Researcher: The target is a Mycobacterium TilS substrate binding domain protein: MREDTDLIDTIAARALTAAAAGSGLDTAALTALPGPVRRRVIRRWLLAGGATGLTDKQIRGVDALVTDWHGQGGVAVGSASRGQRLFAGRRDCVLSLRLEPVGKPI

The starting binder is a nanobody: QVQLQESGGGLVQAGGSLRLSCAASGRTSSTLAMGWFRQAPGKEREFVTAINWISGLTNYADSVKGRFTISRDNAKNTAYLQMNSLKPEDTAVYYCAGRRGTITTDPDEYDYWGQGTQVTVSS

Backbone model:
Amino acid sequence: MREDTDLIDTIAARALTAAAAGSGLDTAALTALPGPVRRRVIRRWLLAGGATGLTDKQIRGVDALVTDWHGQGGVAVGSASRGQRLFAGRRDCVLSLRLEPVGKPI
Amino acid sequence: QVQLQESGGGLVQAGGSLRLSCAASGRTSSTLAMGWFRQAPGKEREFVTAINWISGLTNYADSVKGRFTISRDNAKNTAYLQMNSLKPEDTAVYYCAGRRGTITTDPDEYDYWGQGTQVTVSS
């Protein structure tokens, strides 16, 4: 049923704007969202940051940084930029997405 | 809406450097990419560089790779363009632009524009 998907997408777009914290996402605002909406917000945010090849596992991994936070590490996701990867993490109450060069020597 | 204000333009000798700033104000939470375009007299506006506001991914026009560096300061909602090894052909009005989507080189896809700052590189 496409109408349910359209409604969730519309709500998620508004929720993304409302949850914005600089370039990241406020986890308290995300926690207040129903799971399907929250995961759509996370997906939209990752795509907007240039993530490619997103899987449900990766999205649920990022969602766990919001819903089951205990200081765990973040989630690697693909990037459109060759030789670089994106890393979705949490610091304090903010989700962040950062770019990491692959194979960078010390 | 989002307002963009460029600064840092001016006159510089070939081989010199300039640093441009683009400060964003207003409802900036929806801006996902910021970039620089330039327009020389009698030419169309051309892509210089852009940065993804969320991730820091960058894209550079071939003509500026290795000489120009885009960066951002999310706390100040400001993008910077460091221009090194400037050439007379870099002379143009430089425009800052913002977009609600990911990086694109197409100026028609950008939603917000600054007023422009003149960069003149003398021989």
């Amino acid at each position: 049923m496409r109408e349910d998907t359209d409604l969730i997408d519309t709500i998620a777009a508004r929720a993304l704007t409302a949850a914005a914290a600089g370039s990241g996402l406020d986890t308290a605002a995300l926690t207040a969202l129903p799971g399907p909406v929250r995961r759509r917000v996370i997906r939209r945010w990752l795509l907007a940051g240039g993530a490619t090849g997103l899987t449900d596992k990766q999205i649920r991994g990022v969602d766990a940084l919001v819903t089951d936070w205990h200081g765990q590490g973040g989630v690697a996701v693909g990037s459109a930029s060759r030789g670089q990867r994106l890393f979705a993490g949490r610091r304090d109450c903010v989700l962040s997405l950062r770019l990491e060069p692959v194979g960078k020597p010390i | 809406q989002v307002q963009l204000q460029e600064s840092g333009g001016g006159l510089v000798q070939a081989g010199g450097s300039l640093r441009l700033s683009c400060a964003a104000s207003g409802r900036t939470s929806s801006t996902l990419a910021m970039g620089w375009f330039r327009q020389a007299p009698g030419k169309e506006r051309e892509f210089v560089t852009a940065i993804n506001w969320i991730s820091g991914l960058t894209n550079y026009a071939d003509s500026v790779k290795g000489r120009f560096t885009i960066s951002r300061d999310n706390a100040k909602n400001t993008a910077y363009l460091q221009m090194n090894s400037l050439k007379p052909e870099d002379t143009a009005v430089y425009y800052c632009a913002g977009r609600r989507g990911t990086i694109t080189t197409d100026p028609d896809e950008y939603d917000y524009w600054g007023q422009g700052t003149q960069v003149t590189v003398s021989s």

Where do they meet?

Modeller: The site centres on target A48, G49 and G50, where a helix ends in a loop, with hydrophobic W45, L86, L97 and L99 nearby. The nanobody, numbered sequentially rather than by an antibody scheme, engages mainly through N52, I54, S55 and L57 in CDR2. All effects on binding are estimated from computed structures, with no experimental test.

Researcher: Binder L32, in CDR1, rests against target A48. What does L32->Y do?

Modeller: The mutant is a better predicted binder and becomes the running best. Y32 still meets target A48, and its broad ring may cover that small methyl group more fully.

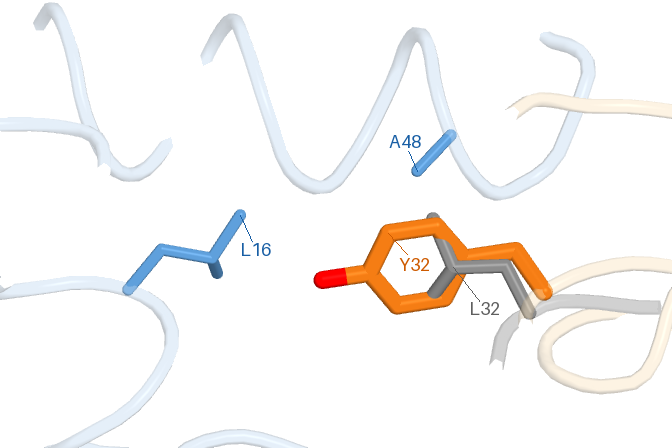
L32->Y near target L16 and A48, with the old side chain gray, the new one orange and target residues blue. In every panel, a dashed line is a polar contact in that particular model; a bond that most other predictions lack is treated as absent in the text.

Researcher: Binder N52 hydrogen-bonds to the backbone of target A48 and touches G49, while I54 contacts target W45, A48, G49 and L97. What about N52->I with I54->M?

Modeller: Predicted binding is far weaker, with no reliable placement of the binder. Isoleucine's side chain cannot make that hydrogen bond, a plausible cause, though the methionine may contribute.

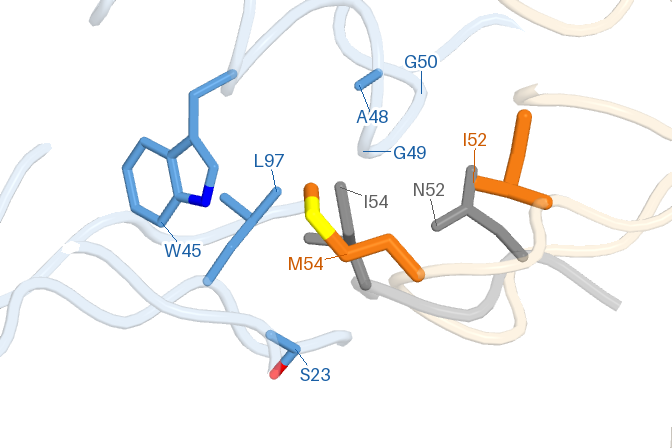
N52->I and I54->M among target W45, A48, G49 and L97.

Researcher: Binder L57 lies against target G50, S79, L86 and L99, and T102 in CDR3 grazes target L47 through G50. How do L57->F and T102->M fare?

Modeller: They give a much poorer predicted binder whose position is uncertain. Both add bulk and may crowd the interface, but their effects cannot be separated.

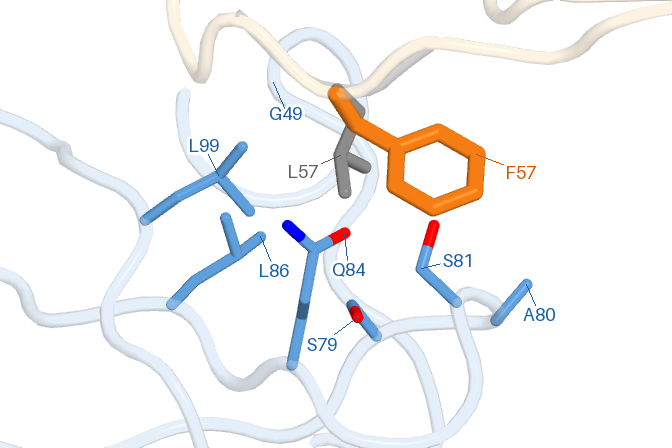
L57->F overlaid on the earlier pose, near target S79, L86 and L99.

Researcher: Take Y32->F, S55->A and L57->K. Binder S55 hydrogen-bonds to the backbone of target G49 and contacts G49 and L97; Y32 meets target A48, and L57 the patch around target L86 and L99.

Modeller: Predicted binding is much weaker, and no dependable contacts emerge. Alanine removes the hydrogen-bonding hydroxyl at 55, and lysine brings charge to a hydrophobic patch; either might explain it.

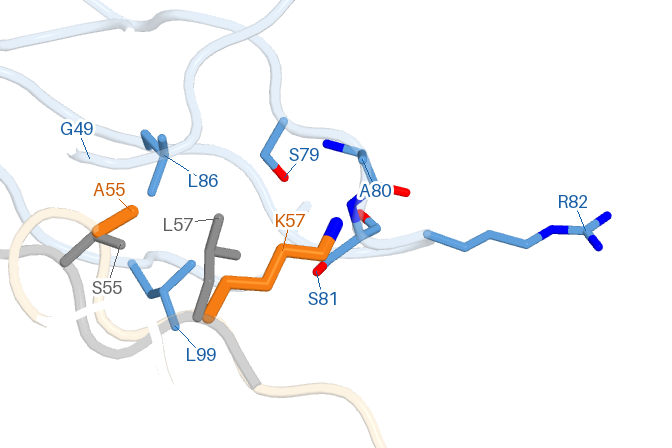
S55->A and L57->K on the earlier pose, near target G49, L86 and L99.

Researcher: What about I54->L, G101->H and T102->H? Binder I54 touches target W45, A48, G49 and L97, G101 has no consistent partner, and T102 only skims the helix end.

Modeller: Predicted binding is stronger, so all three join the running best. L54 contacts target S23, A48 and G49, H102 settles against target G50, and H101 still lacks a steady partner. Binder L57 loses target S79. The firmer contact at 102 may help, but no single mutation can take the credit.

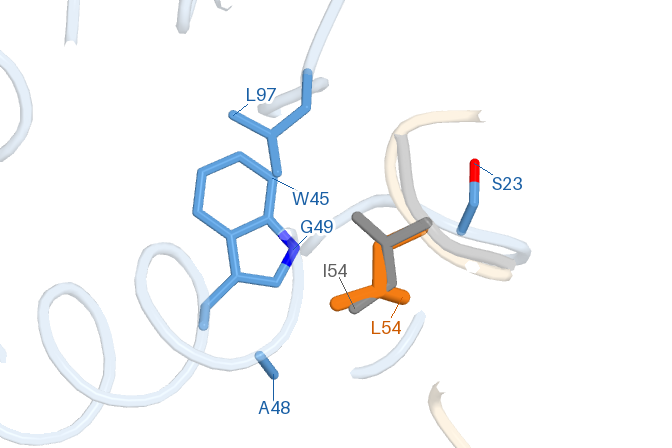
I54->L among target S23, W45, A48, G49 and L97.

Researcher: N52->L and S55->M replace the residues that hydrogen-bond to target A48 and G49. What follows?

Modeller: A far poorer predicted binder, without a trustworthy docking arrangement. Neither hydrophobic side chain can reproduce those bonds, which probably leaves polar groups on the target backbone unpartnered.

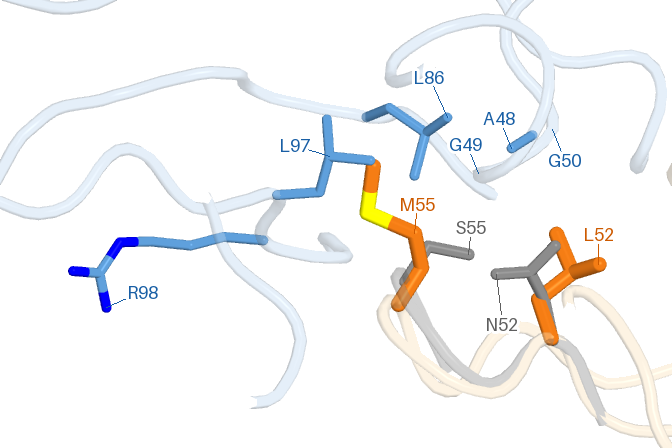
N52->L and S55->M on the earlier pose, beside target A48, G49 and L97.

Researcher: And N52->G alone, at the residue bonded to target A48?

Modeller: Predicted binding is far weaker, and the binder's placement is unresolved. This isolates position 52. The missing hydrogen bond is the likely reason, although glycine may also loosen the loop.

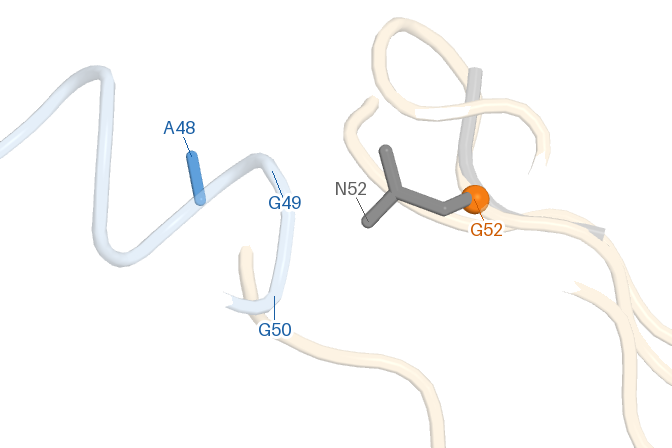
N52->G on the earlier pose, beside target A48, G49 and G50.

Researcher: Binder S30, in CDR1, brushes target T17. What does S30->L do?

Modeller: Predicted binding is essentially unchanged, and the running best keeps serine. Leucine also only brushes target T17, so this position seems too peripheral for extra hydrophobic surface to pay.

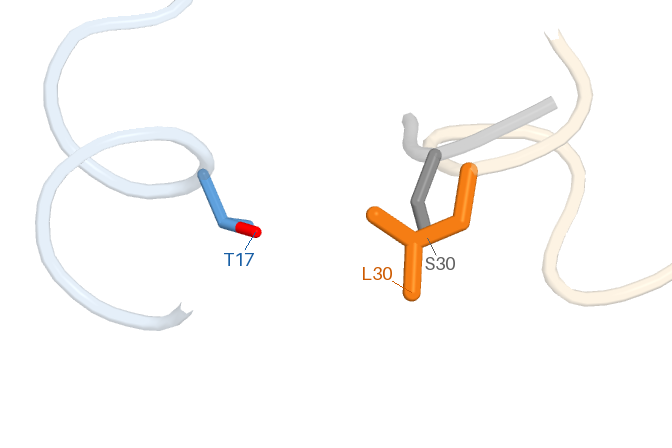
S30->L beside target T17.

Researcher: Consider S29->N, S55->N and L57->F. Binder S29 grazes target T17, S55 bonds to target G49, and L57 touches target G50, L86 and L99.

Modeller: This mutant is a much poorer predicted binder, with no clear seat on the target. Asparagine may be too long for serine's hydrogen bond, or phenylalanine too bulky for leucine's place.

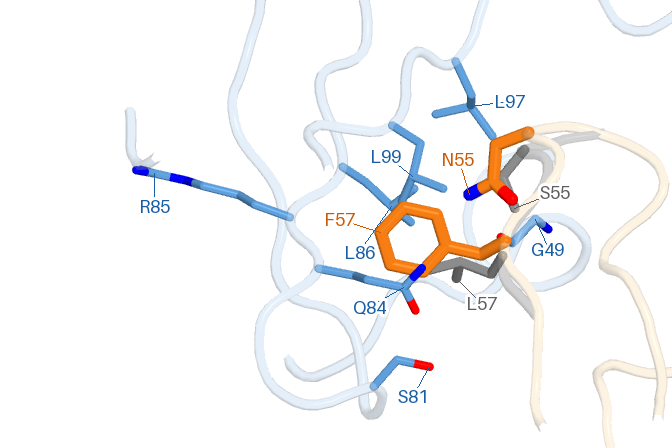
S55->N and L57->F on the earlier pose, near target G49, L86, L97 and L99.

Researcher: Binder Y32 meets target A48, W53 lightly touches target S23, and H102 rests on target G50. How about Y32->V, W53->N and H102->F?

Modeller: Together they make predicted binding far weaker, leaving the new contacts unknown. Valine may cover target A48 less well, or phenylalanine may suit the exposed backbone at target G50 less than histidine does.

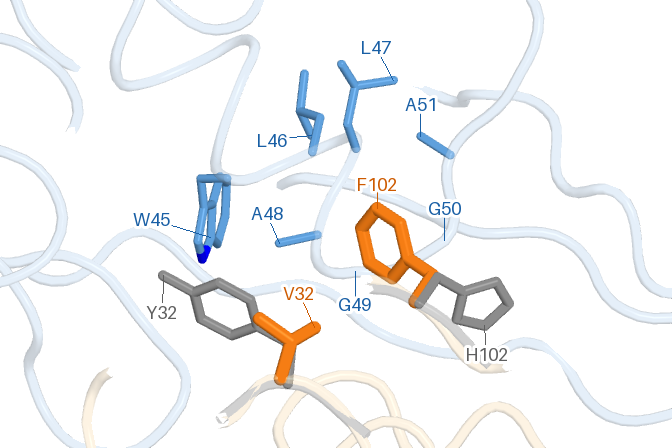
Y32->V and H102->F on the earlier pose, near target A48, G49 and G50.

Researcher: What of S29->T with W53->L? The old residues make glancing contact with target T17 and S23, respectively.

Modeller: The pair yields a better predicted binder, the new running best. Both contacts stay marginal, but binder L57 regains target S79. A small adjustment of CDR2 is possible; the mutated residues' own contacts do not explain the gain.

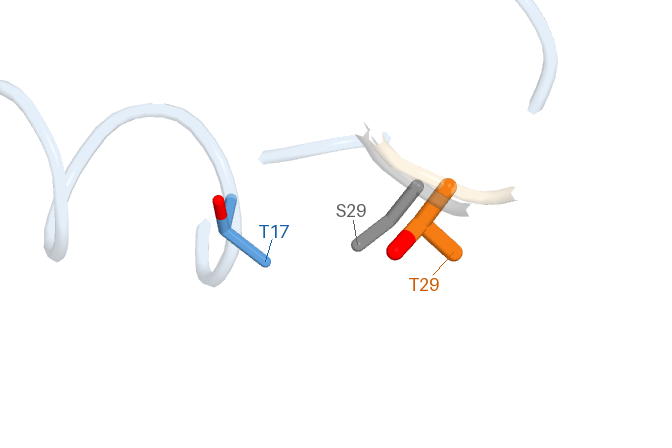
S29->T beside target T17.

Researcher: Binder S30 skims target T17, while S55 bonds to target G49 and touches L97. What happens with S30->G and S55->G?

Modeller: Predicted binding becomes much weaker, and the complex has no well-defined arrangement. Since position 30 tolerates leucine, losing the hydroxyl at 55 is the likelier cause, though two glycines could also make the loops too flexible.

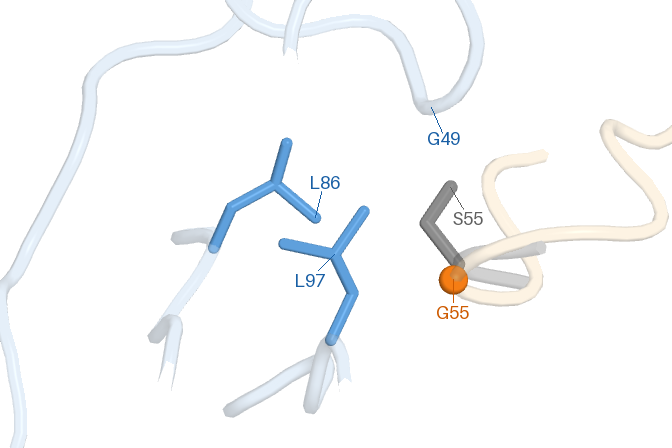
S55->G on the earlier pose, near target G49, L86 and L97.

Researcher: And Y32->D, L54->M and L57->F? Binder Y32 and L54 share target A48, L54 also meets target S23 and G49, and L57 now contacts target G50, S79, Q84, L86 and L99.

Modeller: That is a far poorer predicted binder, which cannot be placed reliably. Aspartate's charge probably suits the alanine contact badly. Every mutant with F57 fares poorly too, though always alongside other mutations.

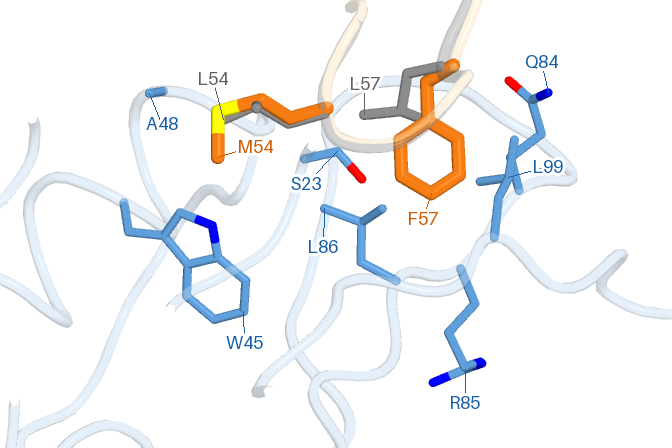
L54->M and L57->F on the earlier pose, near target S23, A48, L86 and L99.

Researcher: What does L57->N do alone, in that patch around target L86 and L99?

Modeller: It leaves predicted binding much weaker and the binder's orientation in doubt. Asparagine is close to leucine in size but polar, which suggests that the target's leucines need a hydrophobic partner.

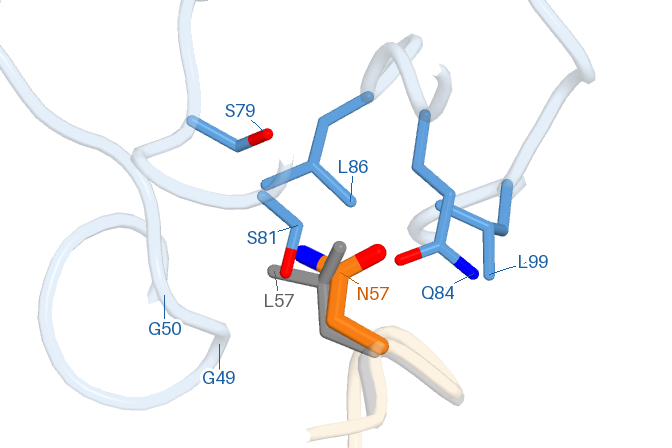
L57->N on the earlier pose, among target G50, S79, Q84, L86 and L99.

Researcher: Suppose L57->N comes with Y32->L and H102->E, at the residues touching target A48 and G50?

Modeller: The result is a far poorer predicted binder, with no credible bound structure. L57->N does comparable damage alone, so this says little about the other two.

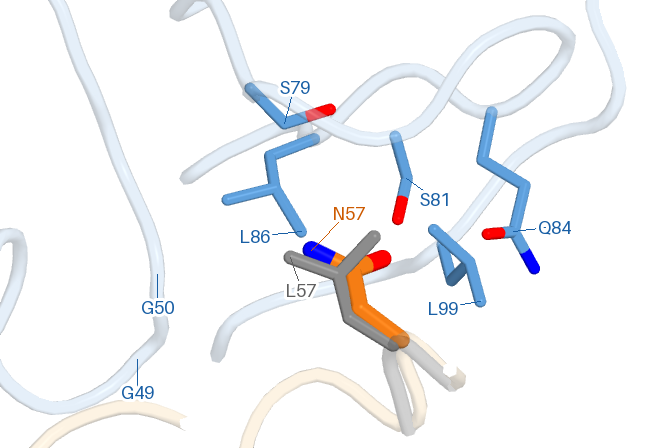
L57->N on the earlier pose, near target G50, L86 and L99.

Researcher: Binder S55 bonds to target G49 and touches L97, and H102 lies on target G50. How do S55->T and H102->A fare?

Modeller: Predicted binding is far weaker. T55 keeps serine's hydrogen bond and contacts and adds target L86, but binder L57 loses target S79, Q84 and L86. A102 only grazes target L47, A48 and G50. Threonine's extra methyl may displace L57, or alanine may be too short to replace histidine.

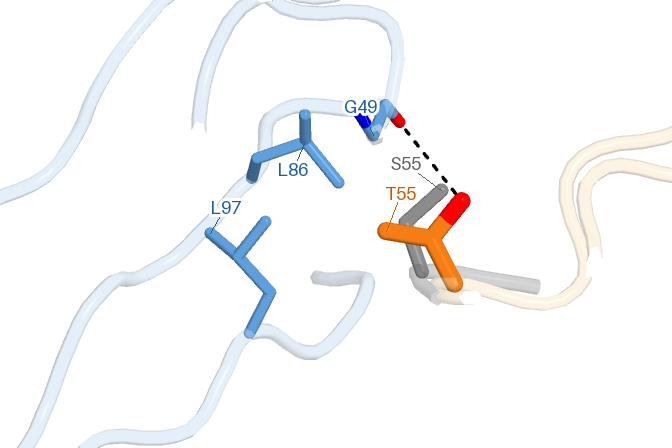
S55->T beside target G49, L86 and L97.

Researcher: Which design is best overall?

Modeller: The one carrying S29->T, L32->Y, W53->L, I54->L, G101->H and T102->H. It is a far better predicted binder than the start, with a confidently modelled interface: QVQLQESGGGLVQAGGSLRLSCAASGRTTSTYAMGWFRQAPGKEREFVTAINLLSGLTNYADSVKGRFTISRDNAKNTAYLQMNSLKPEDTAVYYCAGRRHHITTDPDEYDYWGQGTQVTVSS

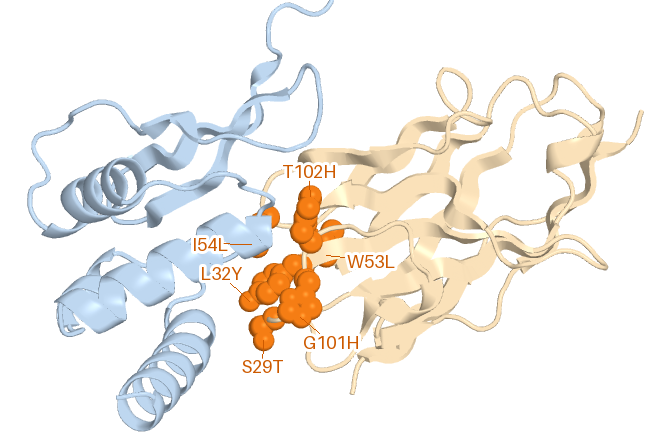
The whole final complex, with the target pale blue, the binder pale orange and side chains that differ from the start as orange spheres.

Researcher: So what does this target want from a binder?

Modeller: The predictions favor a CDR2 that combines backbone hydrogen bonds with closely fitting hydrophobic contacts: asparagine at binder position 52 for target A48, serine at 55 for target G49, and leucine at 57 for the patch around target L86 and L99. Single mutations support 52 and 57, while the case for 55 rests on combinations.

Around that core, they favor tyrosine at binder position 32 over target A48. Leucine at 54 and histidine at 102 also fit the helix end, though they arrive together, and positions 29, 30 and 53 make only marginal contact. They argue against removing the hydrogen-bonding side chain at 52 or making 57 polar and, less certainly, against an aromatic ring at 57 or any replacement for serine at 55, even threonine.